# Editing a minibinder against a Kocuria WhiB family transcriptional regulator

Target sequence: MTTATKTLPGMTAEQEHEHAALLGRIEEQREQVPCVDGPNAGDWVTDEKHTQATAARACRACPLLVPCRAYAIRHAETGGVWGGLLPTQITAQARHYRAALDEDRRP

Starting binder sequence: MSKKELRKKFKKEVRNILKIIKKLIKAAKEGKPWPSYGFPAVQLAYAYERAQRLGIASDLEELIELADADEEDREILREIL

A model of the two together, with the target as the first chain:
Amino acid sequence: MTTATKTLPGMTAEQEHEHAALLGRIEEQREQVPCVDGPNAGDWVTDEKHTQATAARACRACPLLVPCRAYAIRHAETGGVWGGLLPTQITAQARHYRAALDEDRRP
Amino acid sequence: MSKKELRKKFKKEVRNILKIIKKLIKAAKEGKPWPSYGFPAVQLAYAYERAQRLGIASDLEELIELADADEEDREILREIL
């Protein structure tokens, strides 16, 4: 368990739980997860679009690609590259996800 | 990669992460929707772990010096790490 979740502002309790579970899966397979370990891990948290794109391509080899993407869309994680998506793509897809939820809640 | 080049790369990485954290903190203070803080904070912790493993910054004070952190950045680093 990482200490990074101790005081993470901007997260609901549900988001914190899902984030911690995802981090646990990452720690189980650190050597296969490109954003955690390696000389280019910093590429995942940057505002340079070229660098973001390179990181997003590397995500395609990650065994957690699908769960990372789903997590990021559900919670609008725009501080970095997740699941092969750039922060701007995450923003756009999170908006679509939220709008679809609102329509389903309408009678 | 030389140690000098590695230190420069870590400095840039840490400063980029802090920049993003500050943008998200500002967005939250302005009441903008969905300002997630969690991912940059986790990536900062991973960067610190790598810097320690590679002998670039053995403790928080060395990381603060590496990043040339001002008071605001220093407070963020202490809060997260």

All structures and binding effects described here were predicted by computation, and none was measured.

## P40F and Q43K

In the binder's second helix, Pro40 lay against target Gly79, while Gln43 touched target Val45 and hydrogen-bonded to the backbone of Cys35. The mutant was a much better predicted binder and became the parent sequence, the basis for further edits.

Phe40 reached target Val45 and Trp82 as well as Gly79, and Lys43 kept the glutamine's contacts. The binder shifted, bringing its Phe39 against target His19. Covering more nonpolar surface with a ring plausibly helped, although neither edit was tested alone.

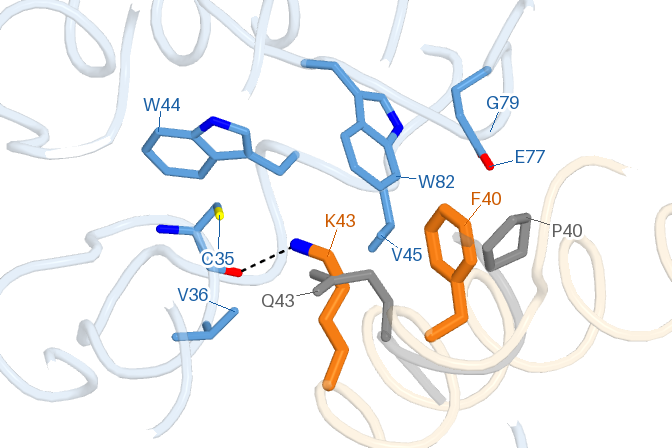
P40F and Q43K near target Cys35, Val45, Gly79 and Trp82, with old side chains in gray, new ones in orange and target residues in blue. Each close-up shows one of several predicted models, with close polar atoms joined by dashes; some don't hold up in repeat predictions, and the text doesn't count them.

## Y37M and F39Q

The binder's loop residue Tyr37 touched target Ala4. Phe39, in the second helix, sat among target His19, Leu22, Leu23, Ile26, Tyr71 and Trp82. Replacing both gave a much poorer predicted binder.

No reliable placement on the target emerged. A polar amide probably suited the largely hydrophobic pocket badly, though losing the tyrosine may also have mattered.

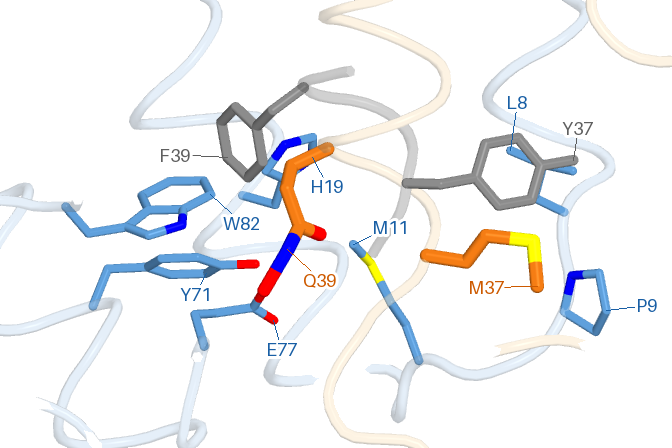
Y37M and F39Q with target Pro9, His19, Tyr71 and Trp82.

## I17H, P35I and S36N

Ile17 in the binder's first helix contacted target Val45, and loop residues Pro35 and Ser36 met target Glu77 and His19, respectively. This mutant was a poorer predicted binder than the parent sequence.

His17 still touched Val45, Ile35 only grazed the target, and Asn36 added a hydrogen bond to His19 and contact with Met11. A more polar neighbor for Val45, or a less rigid loop, may have outweighed those additions.

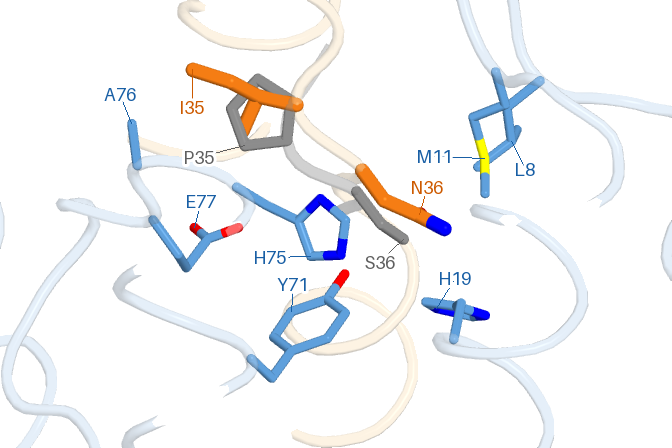
P35I and S36N beside target Met11, His19 and Glu77.

## I20M, W34R and R78E

The binder's Ile20, in the first helix, rested against target Val45 and Gly79. Loop residue Trp34 brushed target Leu8 and Pro9, and Arg78 in the fourth helix had no lasting contact. The result was a poorer predicted binder.

Met20 kept Gly79 but lost Val45, Arg34 lay against Pro9, and Glu78 remained unengaged. The branched isoleucine may fit beside Val45 better than flexible methionine does.

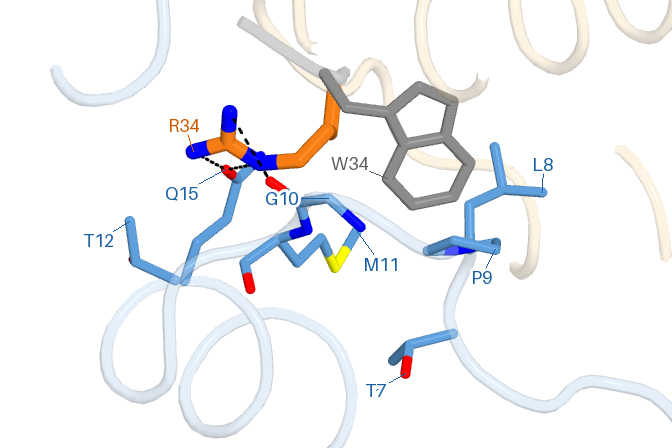
W34R near target Leu8, Pro9 and Met11.

## L24Y and W34T

Leu24 in the binder's first helix made no persistent target contact, and Trp34 only skimmed target Leu8 and Pro9. Together these edits produced a better predicted binder, and both entered the parent sequence.

Tyr24 lay against target Glu77 and hydrogen-bonded to it and to the Gly79 backbone, while Thr34 scarcely touched Leu8. The tyrosine's reach and hydroxyl group offer the likelier explanation, though its effect was not isolated.

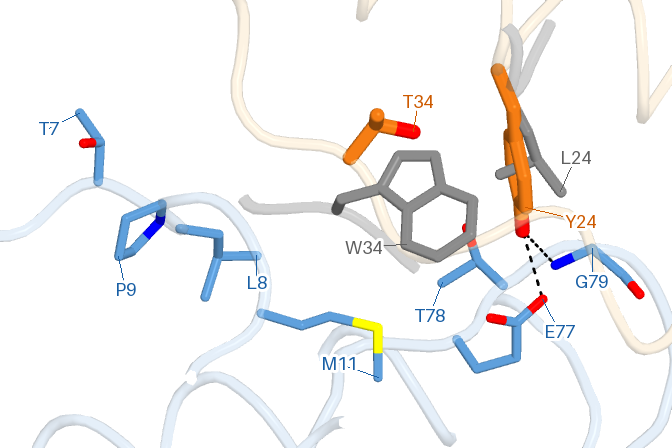
L24Y and W34T with target Leu8, Glu77 and Gly79.

## N16H and I20M

Both first-helix residues of the binder, Asn16 and Ile20, touched target Val45, and Ile20 also met Gly79. The mutant proved a much poorer predicted binder.

His16 hydrogen-bonded to the Val45 backbone and touched Asp47, but Met20 had no stable contact. The binder moved, and its Tyr24 lost Glu77 and Gly79. Isoleucine may have helped hold this helix in place.

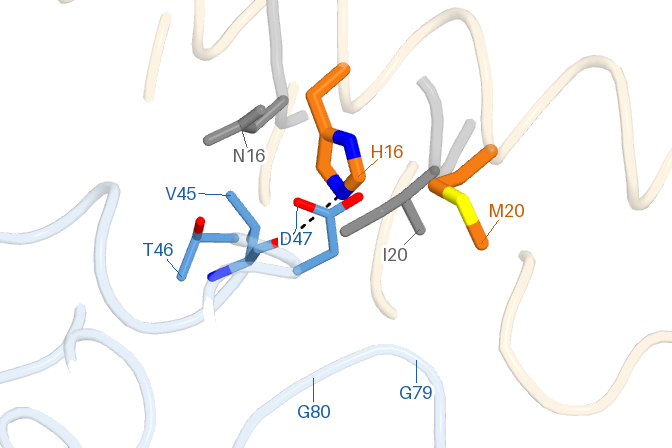
N16H and I20M near target Val45, Asp47 and Gly79.

## N16T and F39H

The binder's Asn16 bordered target Val45, and Phe39 filled the pocket between the target's His19 helix and Trp82. A much poorer predicted binder resulted.

Thr16 made only glancing contact. His39 hydrogen-bonded to His19 and still touched Trp82, but lost Leu22, Leu23, Ile26 and Tyr71. The smaller, polar ring apparently could not replace phenylalanine's hydrophobic packing.

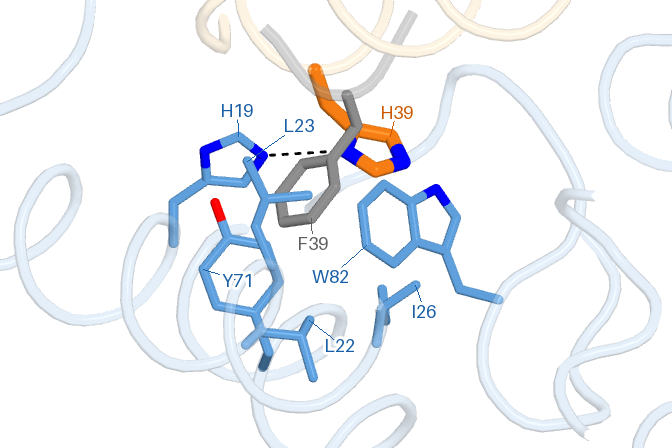
F39H among target His19, Leu22, Leu23, Ile26, Tyr71 and Trp82.

## P33M and K43H

Pro33 in the binder's loop had no regular target partner, whereas Lys43 touched target Val45 and bonded to the Cys35 backbone. This pair made a much poorer predicted binder.

Met33 found no partner either. His43 kept Val45 but lost the hydrogen bond, and the binder shifted, separating its Tyr24 from target Glu77. Histidine may be too short and rigid to reach the backbone as lysine and glutamine did.

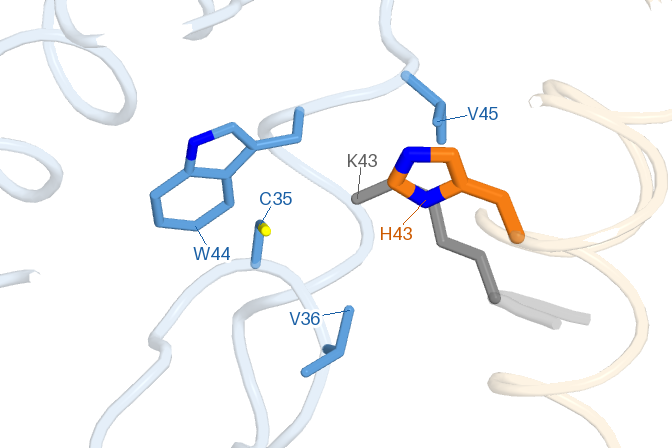
K43H beside target Cys35, Val36 and Val45.

## K19L, S36D and K43E

The binder's first-helix Lys19 formed a salt bridge with target Asp47, Ser36 touched target Met11 and His19, and Lys43 bonded to the Cys35 backbone. The mutant was a much poorer predicted binder, with no dependable bound arrangement.

Glutamate cannot normally donate a hydrogen bond to a backbone carbonyl. The edits also made the binder more negative against a surface bearing Asp47 and Glu77, which probably added repulsion.

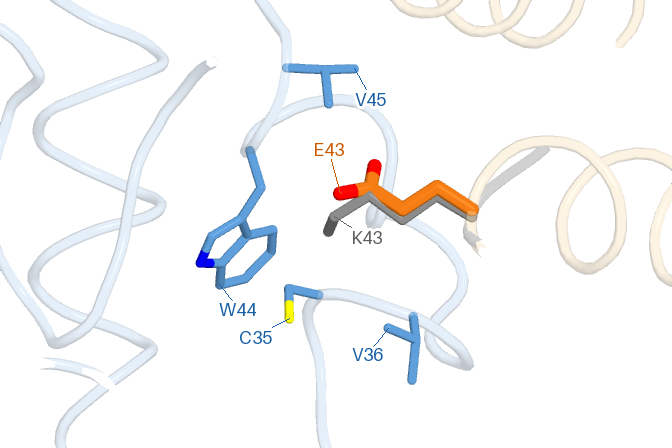
K43E, overlaid on the parent's pose, near target Cys35 and Val45.

## P35S and F40W

The binder's Pro35 leaned on target Glu77, and Phe40 contacted target Val45, Gly79 and Trp82. Changing them yielded a much poorer predicted binder.

Ser35 hydrogen-bonded to Glu77 and touched His75, Trp40 kept the same partners, and binder Tyr24 lost its bond to Gly79. These contacts hardly explain so large a drop, though the bulkier indole may have crowded the site.

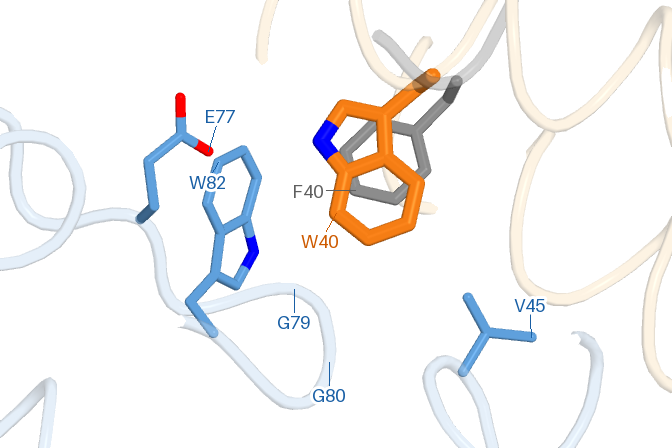
F40W against target Val45, Gly79 and Trp82.

## N16H and K43Y

Asn16 and Lys43 of the binder both touched target Val45, with Lys43 also bonded to the Cys35 backbone. Compared with the parent sequence, this was a much poorer predicted binder.

His16 bonded to the Val45 backbone, but binder Ile20 lost contact with that residue. Tyr43 lay against target Val36 and Trp82, giving up both Cys35 and Val45. Position 43 seemed to favor a long, flexible donor, although His16 may have shared the cost.

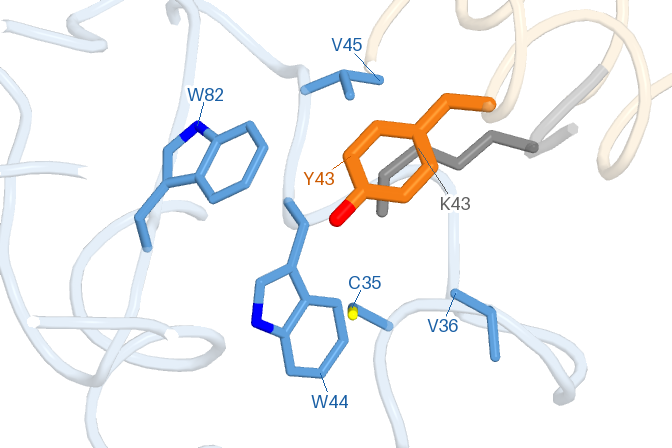
K43Y with target Cys35, Val36, Val45 and Trp82.

## P33L and F39Q

The binder's Pro33 made no consistent contact, and Phe39 occupied the pocket lined by target Leu22, Leu23 and Ile26. The edits gave a poorer predicted binder.

Leu33 just reached target Arg98. Gln39 hydrogen-bonded to His19 and Tyr71 but left the aliphatic lining, and the binder shifted, breaking its Lys43 bond to Cys35. Again, hydrogen bonds appeared not to compensate for lost hydrophobic contact.

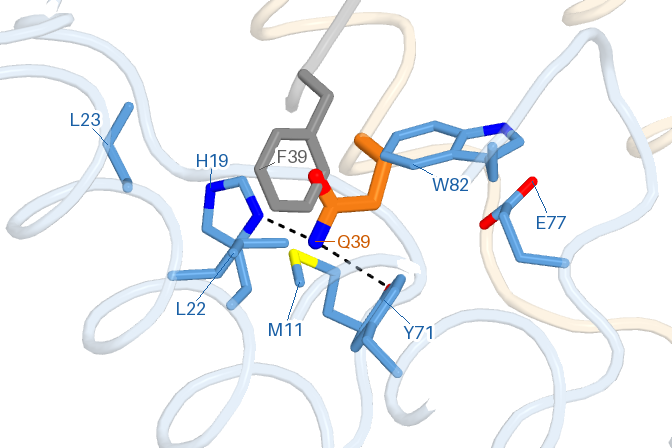
F39Q among target His19, Leu23, Tyr71 and Trp82.

## K23R, P35G and V42L

Lys23 in the binder's first helix had no lasting contact, Pro35 touched target Glu77, and second-helix Val42 touched target Leu23. The mutant was a better predicted binder and replaced the parent sequence.

Leu42 extended to target Glu27 while keeping Leu23. Arg23 and Gly35 only grazed the target, and binder Tyr24 retained just its hydrogen bond to Glu77. Leucine's longer reach or a more flexible loop could account for the gain.

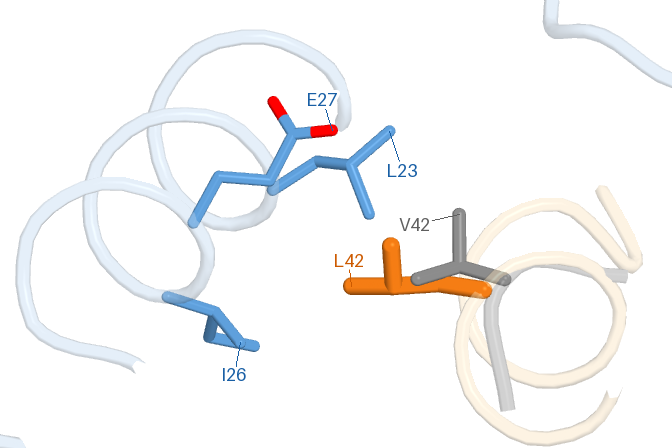
V42L beside target Leu23, Ile26 and Glu27.

## A45E and E79D

Neither Ala45 in the binder's second helix nor Glu79 in its fourth engaged the target steadily. The mutant was a comparable predicted binder, and the parent sequence was retained.

The new side chains also lacked lasting contacts, which probably explains the tolerance.

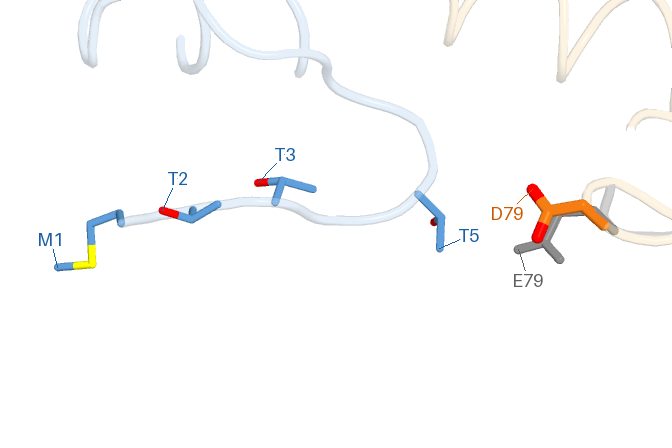
E79D near target Met1, Thr2, Thr3 and Thr5.

## N16G and E79D

The binder's Asn16 touched target Val45, while Glu79 had no steady partner. As a predicted binder, the mutant was about equal to the parent sequence, which stayed in place.

Gly16 hardly met Val45, and Asp79 formed a salt bridge with target Lys6. Asn16 may contribute little, and the bridge, absent from the previous Asp79 mutant, may be fleeting.

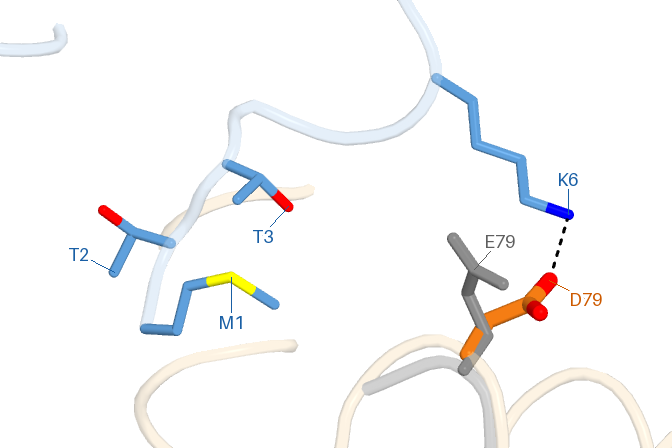
E79D with target Thr3 and Lys6.

## K19Y and F39M

The binder's Lys19 paired with target Asp47, and Phe39 sat in the hydrophobic pocket beside target Trp82. This mutant was a similar predicted binder and was not carried forward.

Tyr19 made no stable contact, suggesting the salt bridge was dispensable. Met39 touched target Leu23, Ile26, Val36 and Trp82. Unlike glutamine or histidine, it preserved aliphatic contact, so the pocket seemed to need hydrophobicity more than a ring.

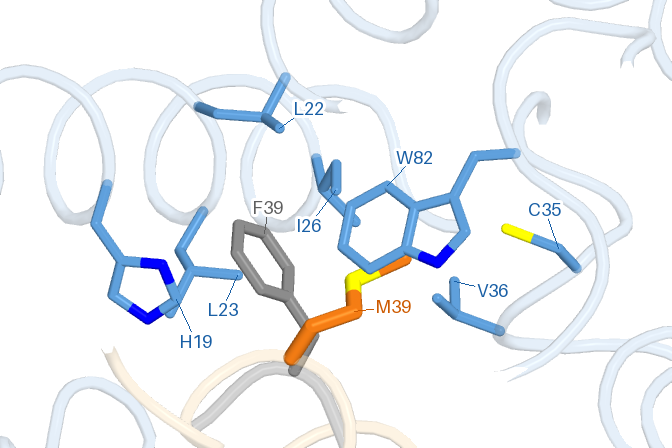
F39M among target Leu23, Ile26, Val36 and Trp82.

## G38D and F40R

In the binder's second helix, Gly38 lightly touched target Thr3, His19 and Leu23, and Phe40 covered target Val45, Gly79 and Trp82. The mutant was a much poorer predicted binder.

Asp38 pressed against His19 and Leu23 and bonded to the target's Lys6 backbone. Arg40 formed a salt bridge with Glu77 but abandoned the phenylalanine's contacts, and binder Tyr24 and Lys43 lost their hydrogen bonds. Placing charges at this largely nonpolar center was probably costly.

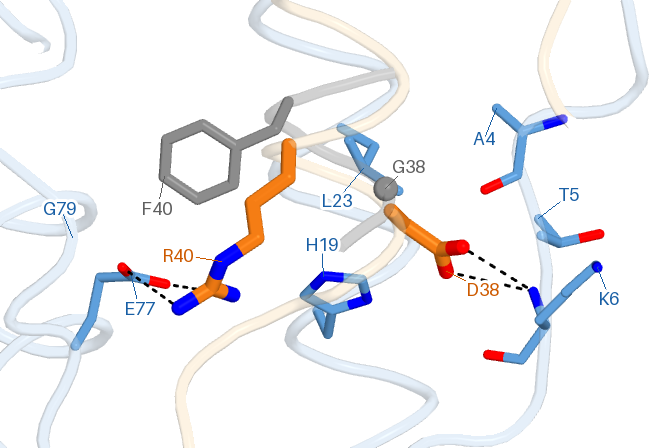
G38D and F40R with target Lys6, His19, Leu23, Glu77 and Gly79.

## The final design

The best design carried K23R, L24Y, W34T, P35G, P40F, V42L and Q43K. It was a much better predicted binder than the starting sequence, with a confidently modelled interface.

Final binder sequence: MSKKELRKKFKKEVRNILKIIKRYIKAAKEGKPTGSYGFFALKLAYAYERAQRLGIASDLEELIELADADEEDREILREIL

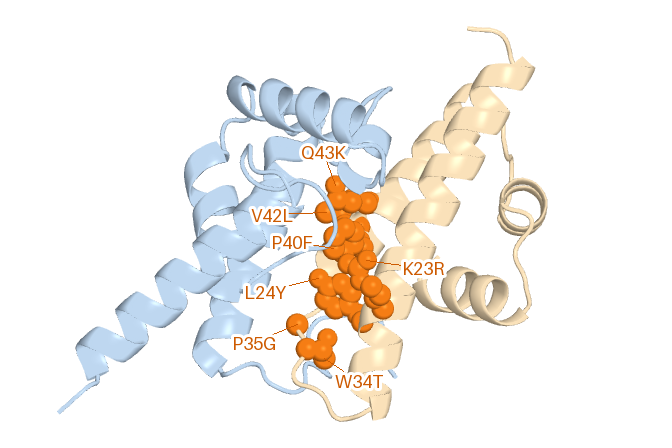
The final complex, with the target in pale blue, the binder in pale orange and side chains that differ from the start as orange spheres.

## What this target wants from a binder

The predictions favor a hydrophobic center on the binder's second helix. Position 39 suits phenylalanine, or possibly methionine, against target Leu23, Ile26 and Trp82. Position 40 suits phenylalanine over target Val45, Gly79 and Trp82, with Leu42 nearby against target Leu23. Position 43 favors a long donor such as lysine that reaches the target's Cys35 backbone. On the first helix, the favored residues are Ile20 against target Val45 and Tyr24 bonded to target Glu77.

Because edits came in groups, individual contributions remain inferences. The predictions argue against polar residues at binder position 39, tryptophan or arginine at 40, rings or acids at 43, methionine at 20, and acids at 36 or 38. New hydrogen bonds and salt bridges did not make up for lost contacts at the center.